The target is a bacterial protein of the bifunctional nuclease family, and the sequence studied may be one domain of it. Its binding site combines a largely hydrophobic group of strands with neighbouring helices and loops.

Target sequence: MSNEAAIEMFVAGLVLDPNTQAPVVVLKDEGGTVHIPIWIGIAEATSIASAIKQLPMARPLTHDLMYDIFQQMSVKVERVVVTELKDSTYYAELILSIGDRAVILDSRPSDAIAVALRASAPIFVAEKVIEQAKASFSVVPQEGAASSSQGQSGAASDASDTQDEQQDFKQIDKDKWREILDKLDPDDFKFKM

Starting binder, a two-helix miniprotein of 63 residues: QSLEELMRRMMELSQRIFNKIMDAMKNGMDEETAKEIDRMFEELEDLEDEFYEKFYEYAKENQ

All structures and binding effects described here are computed rather than measured. Each variant is built on the running best, initially the starting binder, and substitutions are always in the binder.

## Variant 1: positions 4 and 22

This variant has tyrosine in place of Glu4, which rests on target Trp177, and phenylalanine in place of Met22, which touches target Pro37 and Phe137. Predicted affinity decreases relative to the running best. Tyr4 adds target Lys174, while Phe22 leaves target Pro37 for Ala146 and Ser147. The rigid ring may fit less well than methionine.

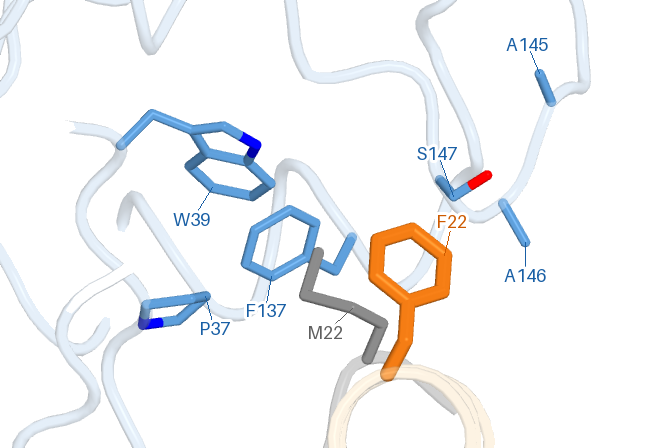
Phenylalanine (orange) in place of Met22 (gray), with target residues in blue, including Pro37, Phe137 and Ala146. Throughout, dashed lines are the polar contacts of just the one model drawn; some don't hold up in repeat predictions, and the text doesn't count them.

## Variant 2: positions 7 and 55

Leucine goes in place of Met7, beside target Trp177 and Ile180, and tyrosine in place of Phe55, beside target Leu184, Pro186 and Phe189. With this pair, engagement is predicted to be enhanced, and both are carried forward. Leu7 keeps the same partners, while Tyr55 hydrogen-bonds to the backbone of target Leu181 and Leu184. Either the added hydroxyl or a better-fitting leucine could account for the gain.

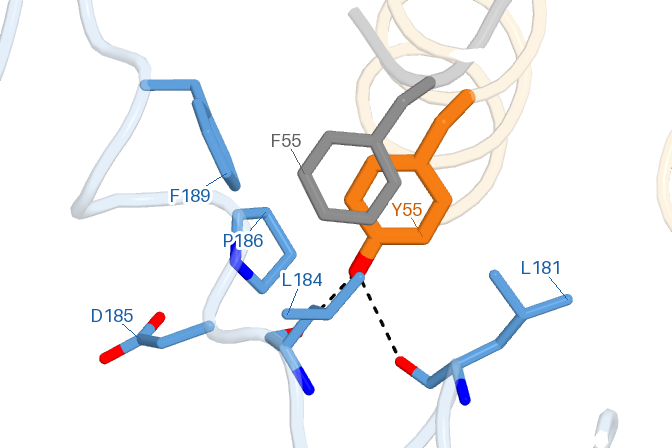
Tyrosine in place of Phe55, with target Leu181, Leu184 and Phe189.

## Variant 3: positions 3, 22, 41 and 55

The first helix takes asparagine in place of Leu3 (on target Leu181) and lysine in place of Met22 (on target Pro37 and Trp39). The second takes tyrosine in place of Phe41 (on target Ala12, Gly13, Val15 and Val26) and glutamate in place of Tyr55 (bonded to the target backbone). In the predictions, the set seems to hurt binding. Asn3 disengages, Lys22 moves to target Phe137, Tyr41 loses both valines, and Glu55 pairs with target Arg178 but approaches the like-charged Asp185. Polar groups probably suit these hydrophobic surfaces poorly.

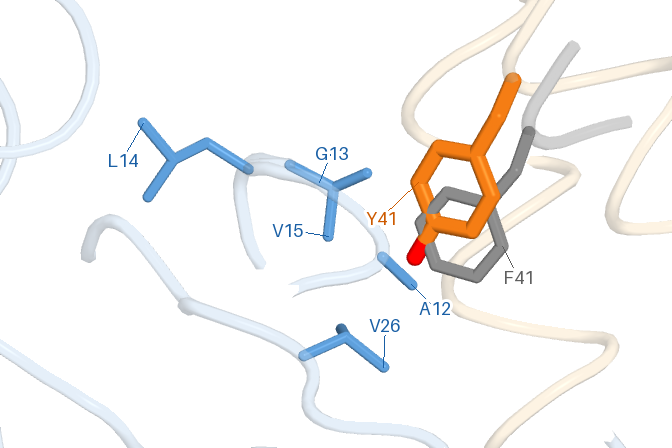
Tyrosine in place of Phe41, with target Ala12, Gly13, Val15 and Val26.

## Variant 4: positions 7, 26, 44 and 45

Alanine goes in place of both Leu7 (on target Trp177 and Ile180) and Glu45 (bonded to target Lys53). Proline goes in place of Lys26, near target Ser138, and glutamate in place of Leu44, which grazes target Leu14 and Val15. Together they yield a far looser predicted binder. Ala7 retains only target Trp177, Pro26 meets target Ser138, and Ala45 keeps the backbone hydrogen bond. These modest changes do not explain the drop, though proline may disturb the helix and Glu44 puts charge beside hydrophobic residues.

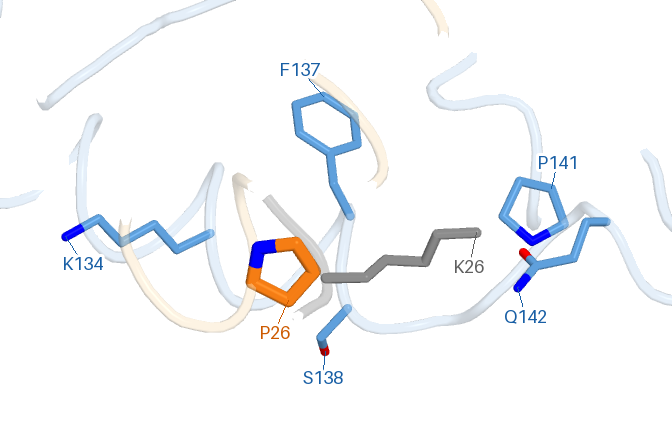
Proline in place of Lys26, with target Phe137, Ser138 and Pro141.

## Variant 5: positions 26 and 55

This variant has threonine in place of Lys26, which skims target Ser138, and methionine in place of Tyr55, which bonds to target Leu181 and Leu184. Predicted affinity roughly matches the running best, which is retained. Thr26 hydrogen-bonds to the backbone of target Ser138, and Met55 simply rests on target Leu184. The tyrosine's bonds may be dispensable, or the new bond may offset their loss.

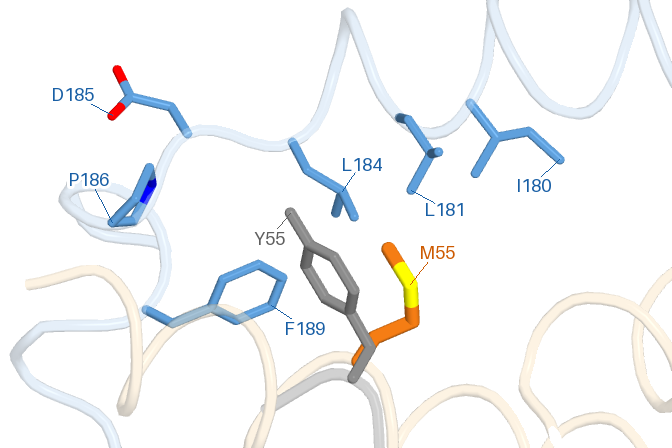
Methionine in place of Tyr55, with target Leu181, Leu184 and Phe189.

## Variant 6: positions 3, 4, 18 and 45

Threonine goes in place of Phe18, whose ring spans target Val15, Asp17, Pro18, Val24 and Trp39. With it come alanine in place of Leu3, leucine in place of Glu4 and aspartate in place of Glu45, positions facing target Leu181, Trp177 and Lys53 respectively. If the binder takes these on, engagement is expected to be severely impaired. Although Leu4 and Asp45 gain interactions, Ala3 recedes and Thr18 reaches only target Leu16 and Pro18. Lost aromatic coverage of the strands is a likely contributor.

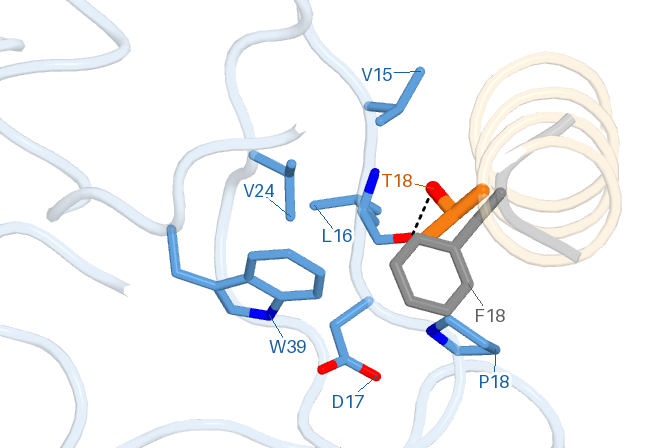
Threonine in place of Phe18, with target Val15, Pro18, Val24 and Trp39.

## Variant 7: positions 49 and 56

Glutamine goes in place of Asp49, which forms a salt bridge with target Lys53, and threonine in place of Tyr56, which touches target Phe191. The pair seems to hurt modelled binding. Neither new residue holds a stable contact, suggesting that the charge, the ring's reach or both are useful.

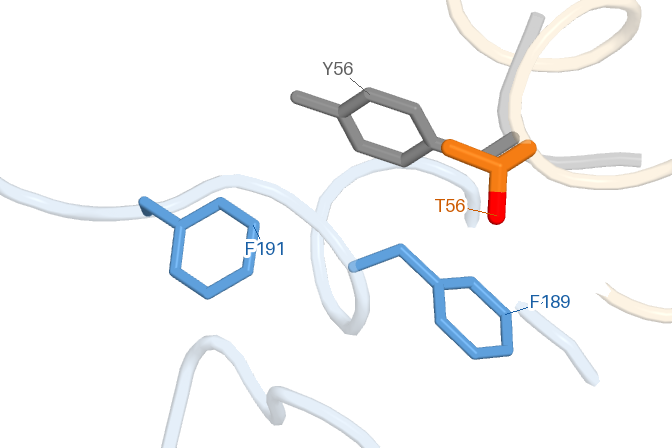
Threonine in place of Tyr56, with target Phe189 and Phe191.

## Variant 8: positions 26, 45 and 60

Arginine goes in place of both Lys26, which brushes target Phe137, and Lys60, which has no lasting partner. Serine goes in place of Glu45, which makes a backbone hydrogen bond with target Lys53. These substitutions yield a tighter predicted binder and are carried forward. Ser45 keeps that bond and adds hydrogen bonding to the same lysine, while binder Tyr56 bonds to the backbone of target Pro56. The arginines make little contact, so serine may contribute, but its effect is not isolated.

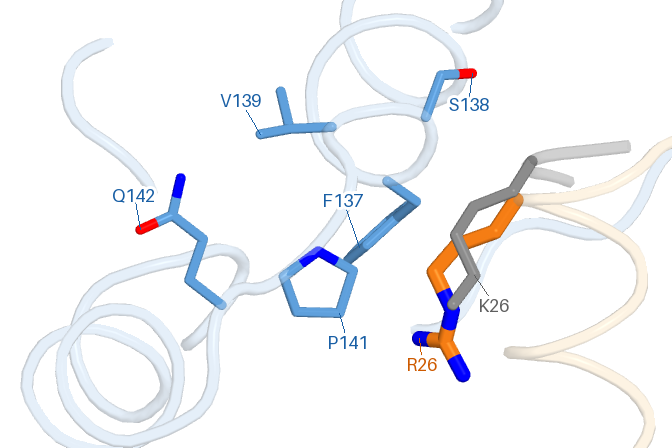
Arginine in place of Lys26, with target Phe137, Ser138 and Pro141.

## Variant 9: positions 21 and 52

This variant has valine in place of Ile21 (on target Val26 and His35) and leucine in place of Tyr52 (on target Leu55). Computed affinity is about level with the running best, and neither is adopted. Val21 keeps only target His35, and Leu52 still meets target Leu55. Smaller hydrophobic side chains appear tolerable at both positions.

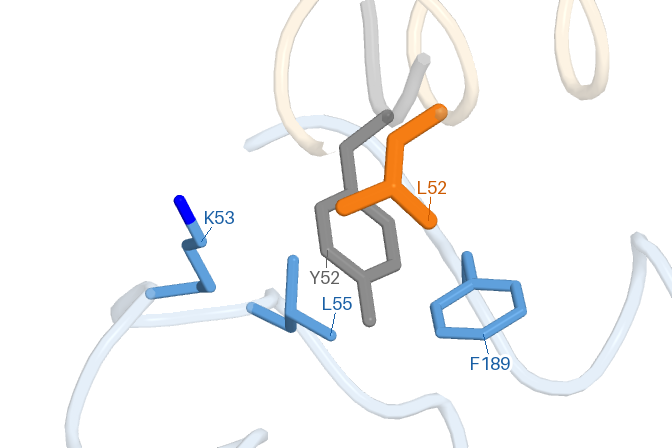
Leucine in place of Tyr52, with target Lys53, Leu55 and Phe189.

## Variant 10: positions 25, 48 and 51

Isoleucine goes in place of Met25 (on target Pro37 and Phe137), glutamine in place of Glu48 (paired with target Lys53), and tyrosine in place of Phe51 (on target Leu181 and Leu184). Engagement is predicted to be preserved, and the running best stands. Ile25 keeps both partners, while Gln48 and Tyr51 make only glancing contact. New packing between the binder's first helix and target Trp177, Arg178 and Leu181 may compensate.

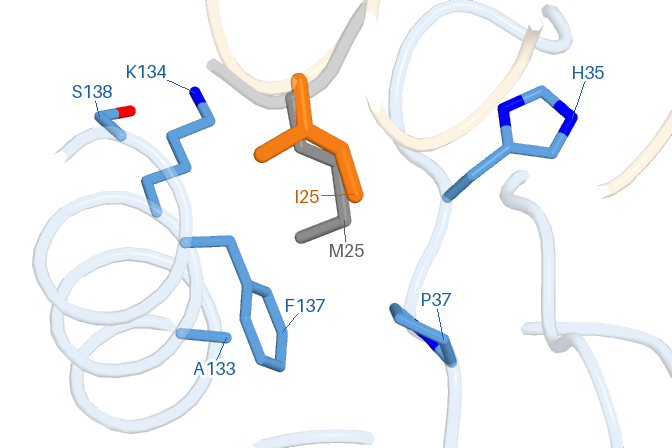
Isoleucine in place of Met25, with target Pro37 and Phe137.

## Variant 11: positions 37 and 63

Leucine goes in place of Ile37, which lies against target His35, and phenylalanine in place of Gln63, which just reaches target Asp187. The pair seems not to matter for predicted binding and is set aside. Leu37 keeps the histidine contact and Phe63 meets target Pro186, perhaps adding little because chain ends tend to be mobile.

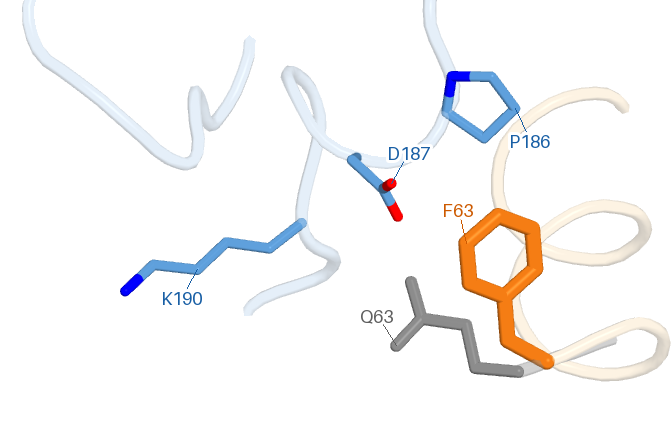
Phenylalanine in place of Gln63, with target Pro186, Asp187 and Lys190.

## Variant 12: positions 7, 11, 21 and 26

Methionine goes in place of Leu7 and glycine in place of Met11, both on target Trp177. Valine goes in place of Ile21 (on target Val26 and His35) and lysine in place of Arg26 (near target Phe137). The set yields a looser predicted binder. The binder shifts, Met7 adds target Lys174, Val21 loses target Val26, and Gly11 scarcely reaches the target. Glycine may cost both contact and helix stability.

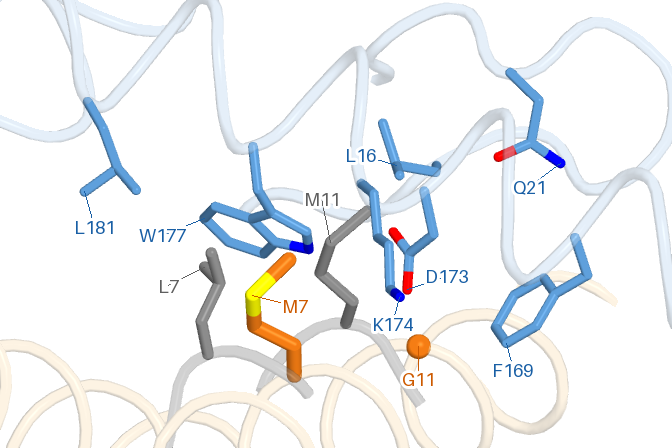
Methionine in place of Leu7 and glycine in place of Met11, with target Asp173, Lys174 and Trp177.

## Variant 13: positions 4, 21, 44 and 48

This variant has glutamine in place of Glu4 and serine in place of Glu48, which form salt bridges with target Arg178 and Lys53 respectively. It also has glutamate in place of Ile21 (on target Val26 and His35) and lysine in place of Leu44 (near target Leu14 and Val15). Predicted affinity falls far below the running best. The binder cannot be placed reliably, so its new contacts are unknown. Charge facing the hydrophobic strands and the removal of salt bridges are plausible causes.

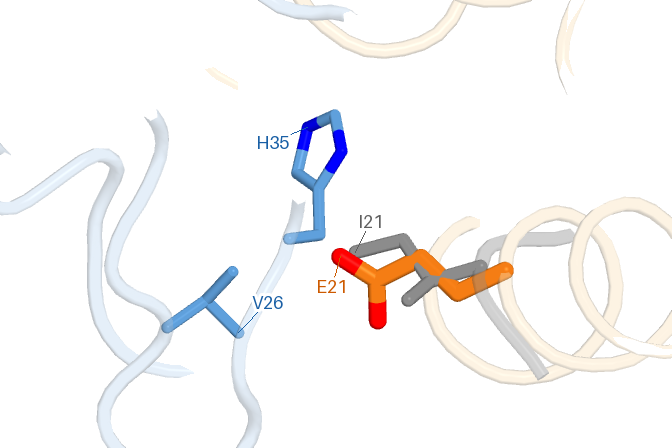
Glutamate in place of Ile21, with target Val26 and His35 and the variant superimposed on the earlier design's pose.

## Variant 14: positions 11, 48, 51 and 52

Serine goes in place of Met11 (on target Trp177) and glutamine in place of Glu48 (paired with target Lys53). Tyrosine goes in place of Phe51 (on target Leu181 and Leu184) and leucine in place of Tyr52 (on target Leu55). With these, engagement is expected to be enhanced, and all four are carried forward.

The binder settles differently, with Ser11, Gln48 and Tyr51 hydrogen-bonding to target Asp173, Lys53 and Asp182 respectively. Leu52 lies among target Lys53, Leu181 and Leu184. Binder Gln48, Tyr51 and Leu52 all appear in earlier neutral variants, so the gain may depend on Ser11 or on the combination.

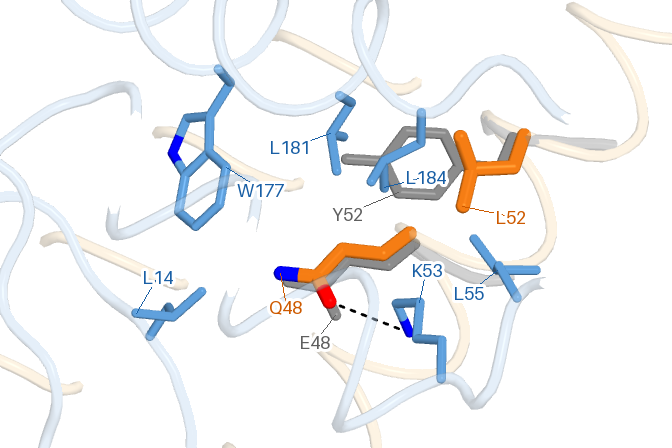
Leucine in place of Tyr52 and glutamine in place of Glu48, with target Lys53, Leu181 and Leu184 and the old binder superimposed on the new pose.

## Variant 15: positions 11, 52 and 60

Methionine returns in place of Ser11 (bonded to target Asp173), tyrosine in place of Leu52 (among target Lys53, Leu181 and Leu184), and lysine in place of Arg60 (now paired with target Asp187 and touching Phe189). The reversions seem to hurt predicted binding. Met11 packs broadly but lacks the hydrogen bond, Tyr52 meets target Leu55 and Leu184, and Lys60 disengages. The lost polar interactions may outweigh the added packing.

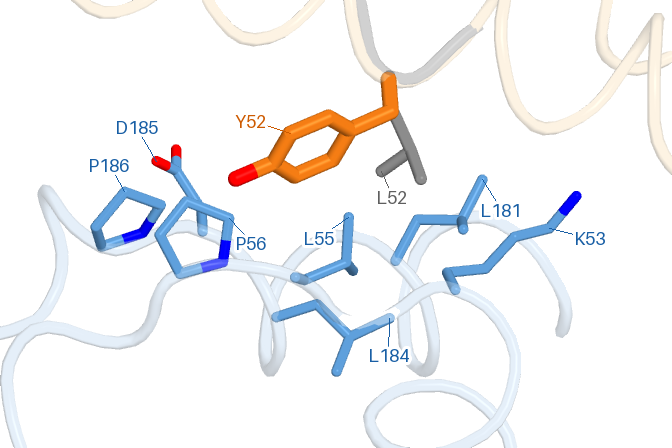
Tyrosine in place of Leu52, with target Lys53, Leu55, Leu181 and Leu184.

## Variant 16: positions 18, 26 and 63

Lysine goes in place of Phe18 (on target Val15, Asp17, Pro18 and Trp39), glutamine in place of Arg26 (on target Ser138 and Val140), and arginine in place of Gln63 (on target Phe189). They yield a much looser predicted binder. Lys18 loses target Val15 and Trp39, and Gln26 comes away, although Arg63 pairs with target Asp185. A charged chain probably cannot replace the ring on this hydrophobic patch.

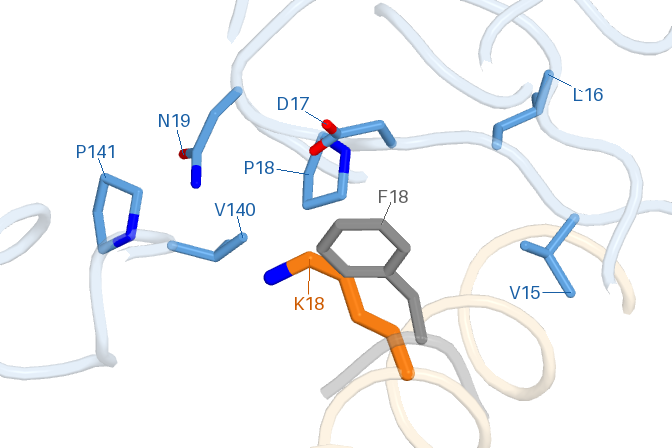
Lysine in place of Phe18, with target Val15, Asp17 and Pro18.

## Variant 17: positions 4, 10, 18 and 34

This variant has tyrosine in place of both Glu4 (paired with target Lys174 and Arg178) and Met10 (on target Leu181), methionine in place of Phe18 (over target Val15 and Trp39), and serine in place of Ala34 (on target Gly32). Predicted affinity decreases sharply relative to the running best. Tyr10 and Ser34 bond to the target backbone and Met18 still covers the strands, but the binder shifts, losing Glu4's salt bridges and Ser11's hydrogen bond. Those losses, or the absence of a rigid ring at position 18, may be responsible.

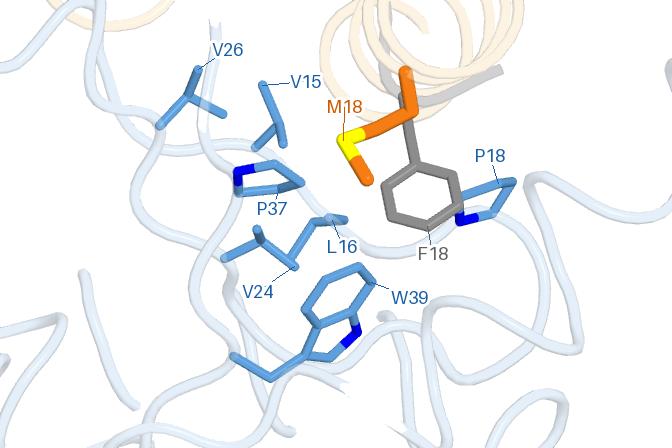
Methionine in place of Phe18, with target Val15, Val24, Pro37 and Trp39.

## The resulting design and the target's preferences

The overall best is variant 14, which builds on variants 2 and 8. It is predicted to bind far better than the starting design, with a confidently modelled interface.

Final sequence: QSLEELLRRMSELSQRIFNKIMDAMRNGMDEETAKEIDRMFEELSDLQDEYLEKYYEYARENQ

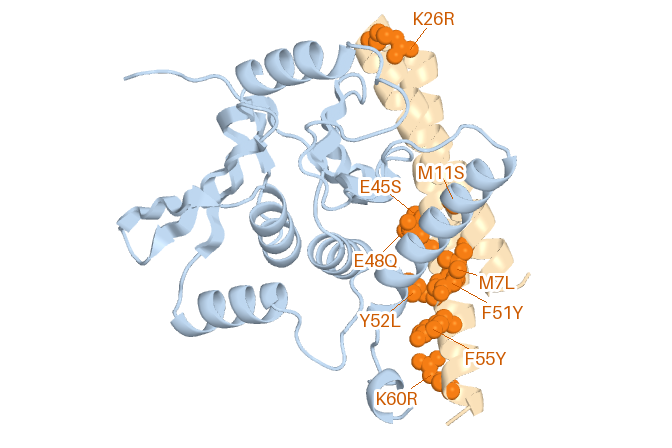
The final complex, with the target in pale blue, the binder in pale orange and side chains that differ from the start as orange spheres.

Because every variant combines substitutions, preferences at single positions are inferences. The predictions favor a hydrophobic binder face over the target's strands: phenylalanine at 18 and 41, and aliphatic side chains at 21, 25, 37 and 44. Against the target helix bearing Trp177 and Leu181, they favor binder Leu7 and Leu52, with Tyr56 reaching on to target Phe189.

Around this core, the predictions favor matched polar groups. Binder Glu4 pairs with target Lys174 and Arg178, while binder Ser45, Gln48 and Asp49 surround target Lys53. Binder Ser11, Tyr51 and Arg60 meet target Asp173, Asp182 and Asp187 respectively.

The predictions argue against replacing binder Phe18, even with methionine, and against charge at binder positions 21, 22, 44 and 55. They also disfavor glycine or proline in the first helix and the removal of binder Glu4 or Asp49.